# Minibinder variants against EspC

The target was the excreted virulence factor EspC from Actinomycetes.

Target sequence: MTQPPGRGQVTVATNALRREADEWDEQSRKIGEQGTEVADMELGRLEAGLFQIMVGPYNDVIDVAAARCREGAAAMSEIAGTLRSVADTYDAEDKASEHRIRNIY

Starting binder sequence: STLLEVLRNYHKDFKEKLKELDKMDSPKLIVSETIEFLEEKKEALKKVEGGDELAEILENNLKKLYKIEKMFN

Co-folded model of the target and the binder:
């Protein structure tokens, strides 16, 4: 690369990355709330008997669905963190470039 | 309908079915009614995005229930 992007382009890209990170965090929050709601559908343990035949399969579905929500929320939060880290890197590089230009002039 | 809507109905309908099963005094009927209920819910899960894995969980449990039902015959 013979020329870095201009300050306006860096700022626009950084703002876009942070907005995307915020969107991923919001989706993480929403799926996390859904996961909590699903987890609350779990039925309590029952003593051994014929009704365990039905409660077990029911809870198996509920438990897996809740786990997938938690896994999704964590993954979305990691994506948000990565996007912010990239934006931080751009900010640091832009600041370093500005400092060098000021010293020349 | 969304997967969450299907799960809400699953929860509601399950609680209602438990009340019905509590009135039964035949283990054979309880098992067959449970099989019928889980087959219905498996199909509902297959119709929504993200429901296939959950439907497979019910299919595996249904295999066990069919074996139990066979013991009553």
């Amino acid at each position: 690369m013979t020329q870095p992007p201009g300050r306006g382009q860096v700022t626009v890209a950084t703002n876009a990355l942070r907005r995307e990170a915020d969107e991923w965090d919001e989706q993480s929050r929403k799926i996390g709330e859904q996961g909590t709601e699903v987890a609350d559908m779990e039925l309590g343990r029952l003593e051994a008997g014929l009704f365990q035949i039905m409660v077990g399969p029911y809870n198996d579905v509920i438990d897996v669905a809740a786990a997938r929500c938690r896994e999704g929320a964590a993954a979305m939060s990691e994506i948000a963190g990565t996007l912010r880290s990239v934006a931080d890197t751009y900010d640091a590089e832009d600041k370093a470039s500005e400092h060098r230009i000021r010293n020349i002039y | 309908s969304t997967l969450l809507e299907v799960l809400r109905n699953y929860h509601k309908d399950f609680k209602e079915k438990l009340k019905e099963l509590d009135k039964m005094d035949s283990p054979k009927l309880i098992v067959s009614e449970t099989i019928e209920f889980l087959e219905e819910k498996k199909e509902a899960l297959k119709k929504v995005e993200g429901g296939d894995e959950l439907a497979e969980i019910l299919e595996n449990n249904l295999k066990k229930l069919y074996k139990i039902e066979k013991m009553f015959n």

All structures and binding effects described here, however plausible, were computed rather than measured.

## R8M

The R8M variant showed poorer predicted binding than the starting design, which remained the template (the best design so far). In binder helix 1, R8 had formed a salt bridge with target E37. Methionine offered no charge to replace it, a likely reason why the variant could not be placed reliably on the target.

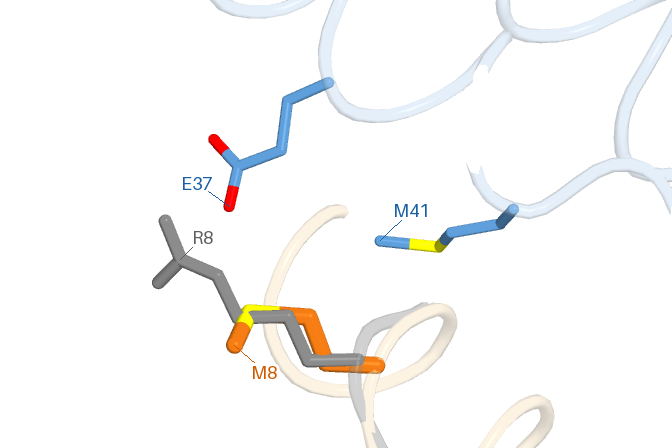
R8M is shown with the old side chain in gray, the new one in orange and target E37 and M41 in blue. Each close-up shows one of several predicted models, with close polar atoms joined by dashes; a bond that most other predictions lack is treated as absent in the text.

## L18S

Our model estimated that L18S did not appreciably change binding, and it was not kept. The helix 1 leucine had rested against target M54 and V55, whereas the small, polar serine only grazed target F51. Binder H11 gained packing against target Y58, but contacts with target L50 and I62 disappeared. The contacts did not explain why these losses cost so little.

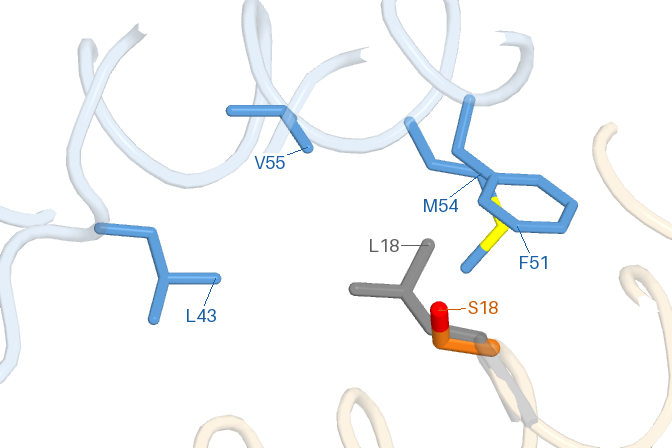
L18S is shown with target L43, F51, M54 and V55.

## L7V/E53Y

The predicted affinity of L7V/E53Y sank below that of the template, and the pair was dropped. Valine shortened a helix 1 side chain that had touched target V38, while tyrosine removed the helix 3 charge that had paired with target R68. No dependable bound structure emerged, and either substitution could have been responsible.

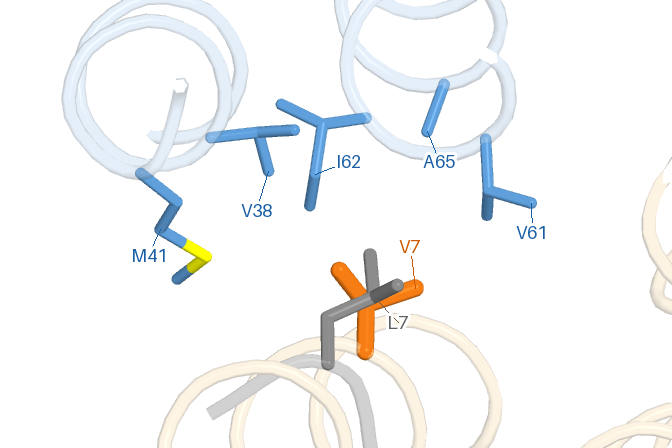
L7V is shown with target V38, M41, V61, I62 and A65.

## R8K

When R8K was introduced into the template, modelled binding was weakened, so R8 stayed. Lysine preserved the positive charge, yet the binder's placement became uncertain. Together with R8M, this suggested that the salt bridge to target E37 depended on arginine's longer reach or its broad hydrogen-bonding tip.

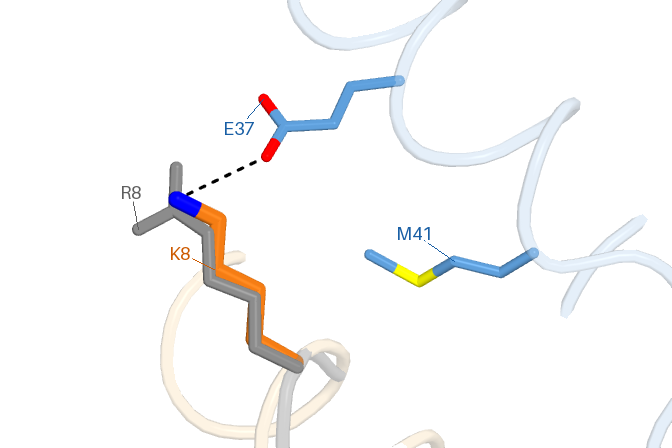
R8K is shown with target E37 and M41.

## D22K/F72Y

The predicted grip on the target tightened with D22K/F72Y, and this variant became the template. In helix 1, D22 had only brushed target F51. K22 lay against that ring and formed a salt bridge with target E47, where aspartate would have presented a like charge. Binder L18 also gained contact with target E47 and F51, and binder I30 with target F51, while binder P27 lost its packing against target L50.

Position 72 in helix 3 made no stable target contact with either side chain. K22 was therefore the likelier contributor, although it was not tested alone.

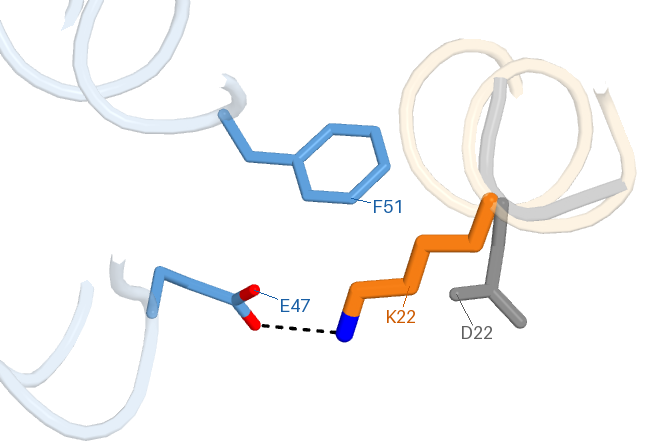
D22K is shown with target E47 and F51.

## E53K

E53K made essentially no difference to computed binding and was not carried forward. Reversing this helix 3 charge broke the salt bridge with target R68 and left only a glancing contact. The bridge perhaps contributed little, as is common for charge pairs exposed to water.

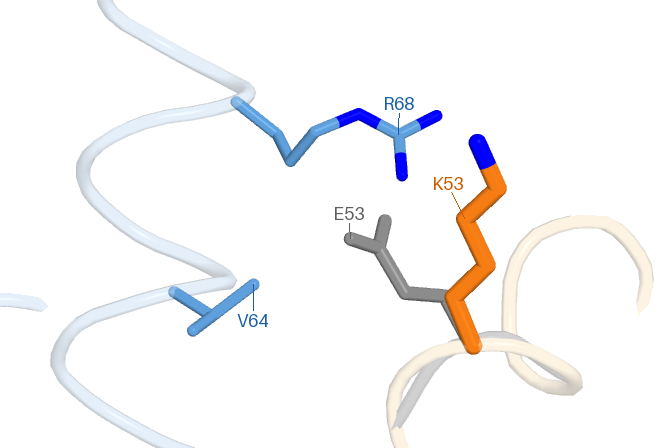
E53K is shown with target V64 and R68.

## Y10F/L65I

The Y10F/L65I variant showed better predicted binding and became the template. In helix 1, F10 kept the tyrosine's contacts with target Y58 and V61 but lost target I62. In helix 3, I65 met target I53 as leucine had. New packing appeared between binder R8 and target M41, and between binder V31 and target L50. Removing a hydroxyl may have suited the largely nonpolar surface facing F10, but the effects of the two substitutions were not separated.

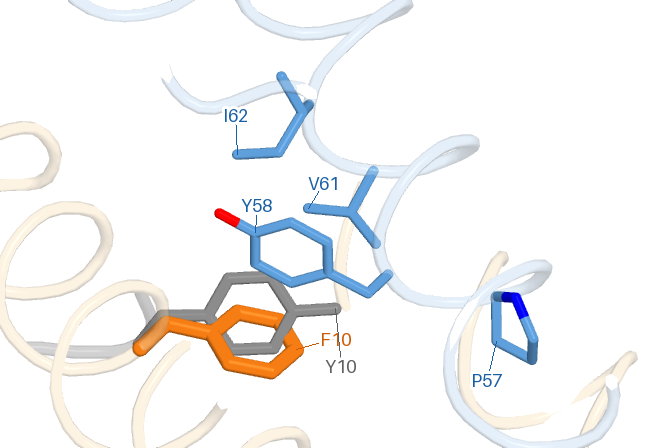
Y10F is shown with target P57, Y58, V61 and I62.

## F37Y/L54M

Our model estimated that F37Y/L54M left binding about the same, so the template stood. In helix 2, Y37 touched target M54 as phenylalanine had. The new methionine in helix 3 retained target V61 and A65 but lost target V64, which binder E53 picked up. Binder L21 lost target F51. Most of the nonpolar packing survived, consistent with the level result.

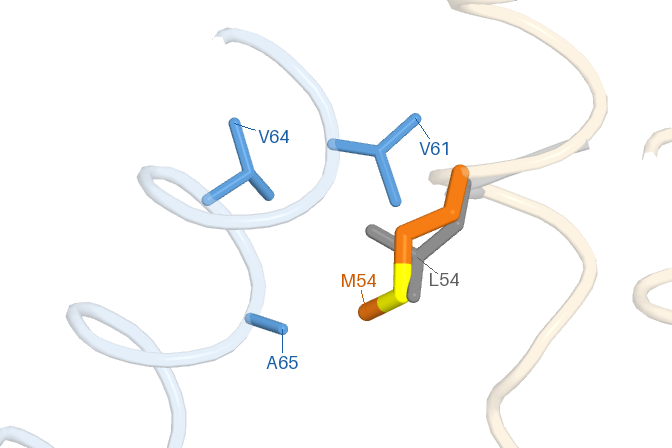
L54M is shown with target V61, V64 and A65.

## F14Y/P27V

The expected affinity of F14Y/P27V fell below the template's, and neither substitution was kept. In helix 1, Y14 still reached target L43, M54 and Y58 but no longer V55. In helix 2, V27 settled against target L50, which proline had only skimmed, while binder V31 lost its contact there. A hydroxyl at binder position 14 may have been costly among nonpolar neighbours, though replacing the rigid proline could also have mattered.

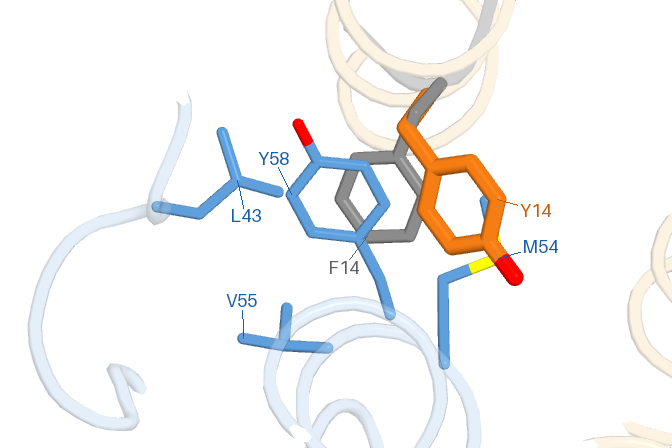
F14Y is shown with target L43, M54, V55 and Y58.

## K17Y/I65Y

K17Y/I65Y made predicted binding much weaker and was discarded. K17 in helix 1 had lain against target M54, and I65 in helix 3 against target I53. With both tyrosines present, no reliable complex was obtained. The bulky rings may have crowded the interface, but neither could be blamed individually.

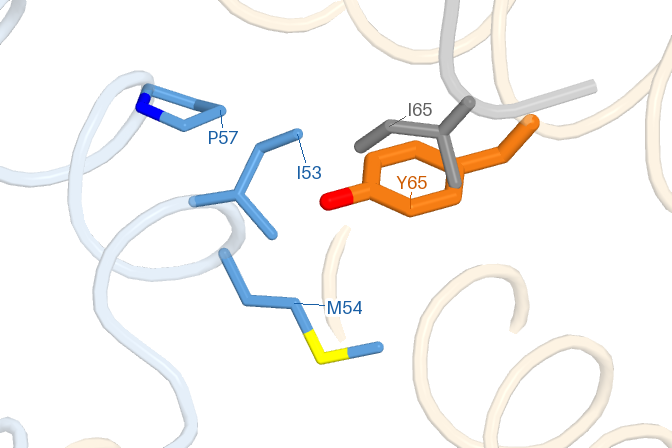
I65Y is shown with target I53, M54 and P57.

## H11Y

The modelled grip of the H11Y variant neither tightened nor loosened appreciably, and histidine was retained. In helix 1, H11 had lain against target M41 and made hydrogen bonds to its backbone and to target Y58. Tyrosine lost those bonds but packed against both residues, so its larger ring may have compensated.

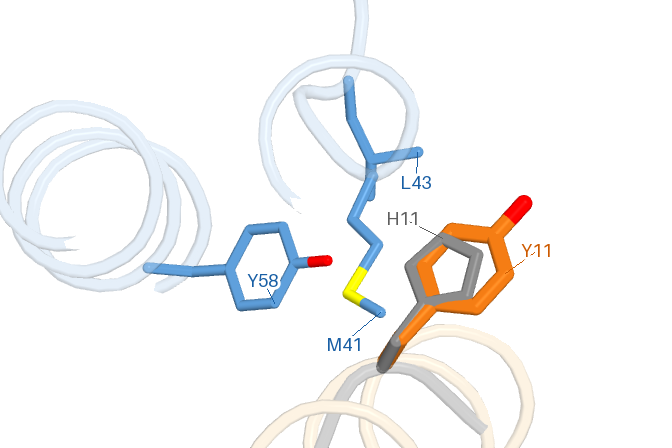
H11Y is shown with target M41, L43 and Y58.

## L38Y

L38Y made little difference to predicted binding and was not adopted. The tyrosine kept this helix 2 position's contact with target P57 and added hydrogen bonds to the backbone of target M54 and Y58. Binder K15 gained target L43, but binder L21 lost target F51 and binder T34 lost target I53. The gains and losses plausibly cancelled.

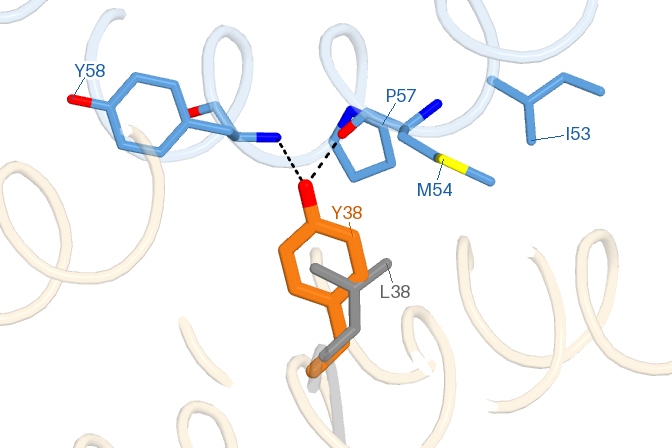
L38Y is shown with target I53, M54, P57 and Y58.

## N61I

The N61I variant showed poorer computed binding, so asparagine stayed. Both side chains touched target P57 from helix 3. With isoleucine, binder L38 lost its own contact with that proline, although binder K15 gained target L43. The bulkier branching near the backbone may have disturbed the packing around target P57.

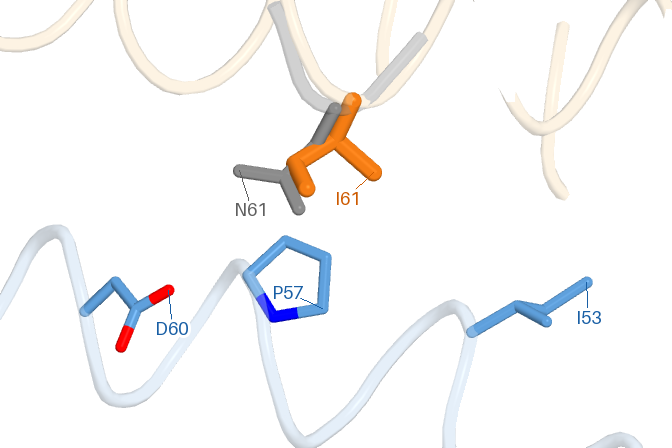
N61I is shown with target I53, P57 and D60.

## L21V/L54M

Our model estimated that L21V/L54M did not noticeably change binding, and the template was retained. The shorter valine in helix 1 kept target F51 but no longer reached target M54. The helix 3 methionine again held target V61 and A65 while giving up target V64 to binder E53. Both positions appeared to tolerate a different nonpolar side chain.

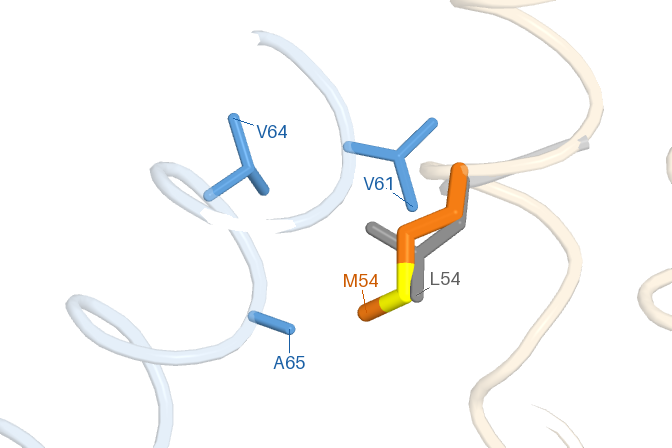
L54M is shown with target V61, V64 and A65.

## F14I/I65W

The predicted affinity of F14I/I65W stayed about level with the template's, and the pair was not kept. I14 in helix 1 retained target L43, M54 and Y58 but lost V55, while W65 in helix 3 still met target I53. Binder L18 gained target M54, whereas binder F10 lost target V61 and binder L38 lost target P57. A large ring could evidently fit at binder position 65 in this setting, though opposing effects of the two substitutions remained possible.

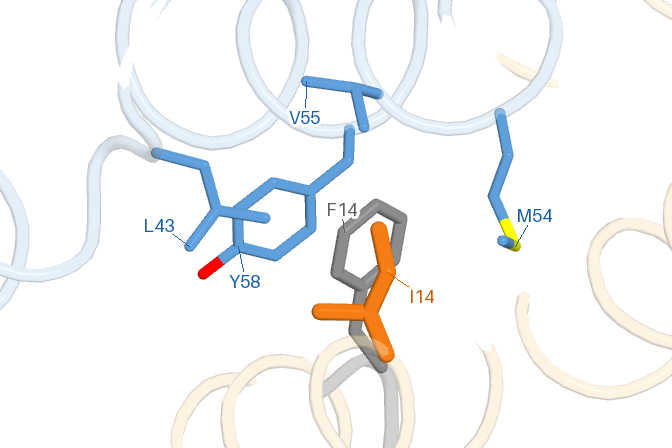
F14I is shown with target L43, M54, V55 and Y58.

## H11Y/K22S

When H11Y/K22S was introduced into the template, modelled binding was greatly weakened, and the variant was dropped. In helix 1, Y11 again traded hydrogen bonds for packing against target M41 and Y58. S22 lost the salt bridge to target E47 and scarcely reached target F51. Binder I30 and V31 lost target F51 and L50, respectively, while binder L18 gained target L46. Because H11Y alone had been about neutral, the loss of K22 was the probable cause.

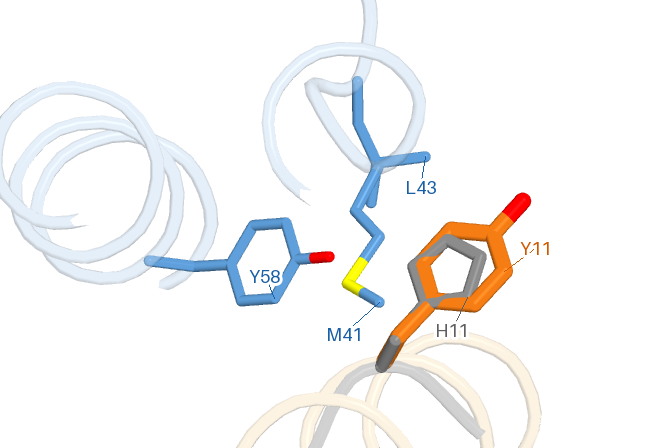
H11Y is shown with target M41, L43 and Y58.

## F14A

The predicted grip of the F14A variant tightened, and it became the template. In helix 1, phenylalanine had contacted target L43, M54, V55 and Y58. Alanine kept only target Y58, while neighbouring binder K15 took up target L43.

The contacts alone did not explain the gain. Alanine favors helices, and its small size may have let the surrounding residues sit more comfortably. This was compatible with the lack of improvement in the variants carrying tyrosine or isoleucine here.

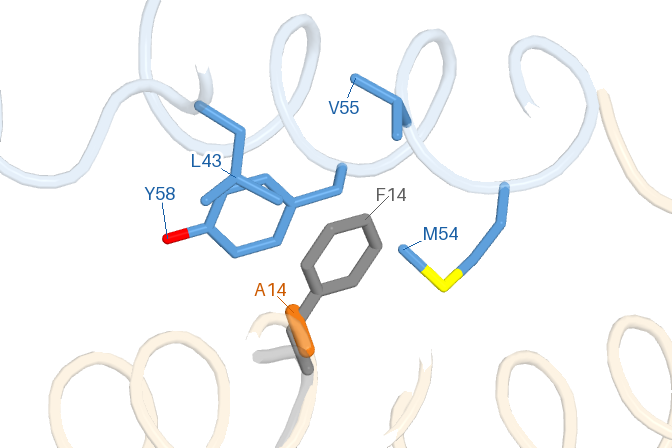
F14A is shown with target L43, M54, V55 and Y58.

## Y10F/F14A/D22K/L65I/F72Y

The best design overall carried Y10F/F14A/D22K/L65I/F72Y. It was predicted to bind far better than the starting design, with a confidently modelled interface.

Final binder sequence: STLLEVLRNFHKDAKEKLKELKKMDSPKLIVSETIEFLEEKKEALKKVEGGDELAEILENNLKKIYKIEKMYN

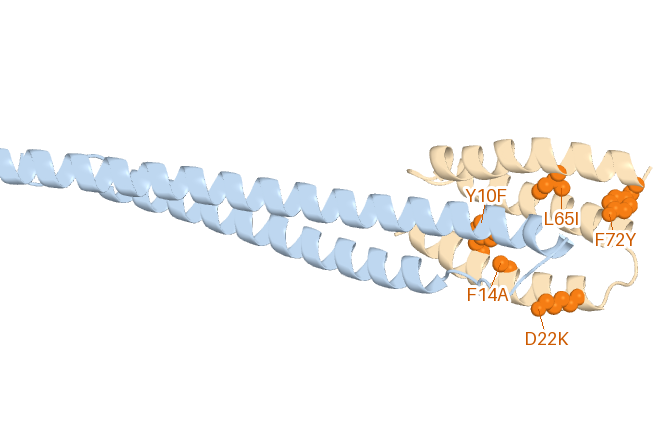
The final complex is shown with the target in pale blue, the binder in pale orange and side chains that differ from the start as orange spheres.

The predictions favored a binder that covered EspC's nonpolar helical surface and met its acidic residues with positive charges from helix 1. Those charges were arginine at binder position 8, facing target E37, and lysine at position 22, facing target E47 and F51. Between them, binder F10, H11 and a small A14 met target Y58, while binder L18 and L21 covered target F51. Helix 2 supplied I30, V31, T34, F37 and L38 along the target stretch from L50 to P57. Helix 3 added nonpolar L54, I57, L58 and I65, with asparagine preferred to isoleucine at position 61.

Predicted binding tolerated the substitutions tried at binder positions 18, 21, 37, 38, 53 and 54, as well as H11Y alone. The predictions argued against replacing binder R8 or K22, against N61I, and against the pairs L7V/E53Y, F14Y/P27V and K17Y/I65Y. Overall, they favored well-placed charges and compact nonpolar side chains over added bulk.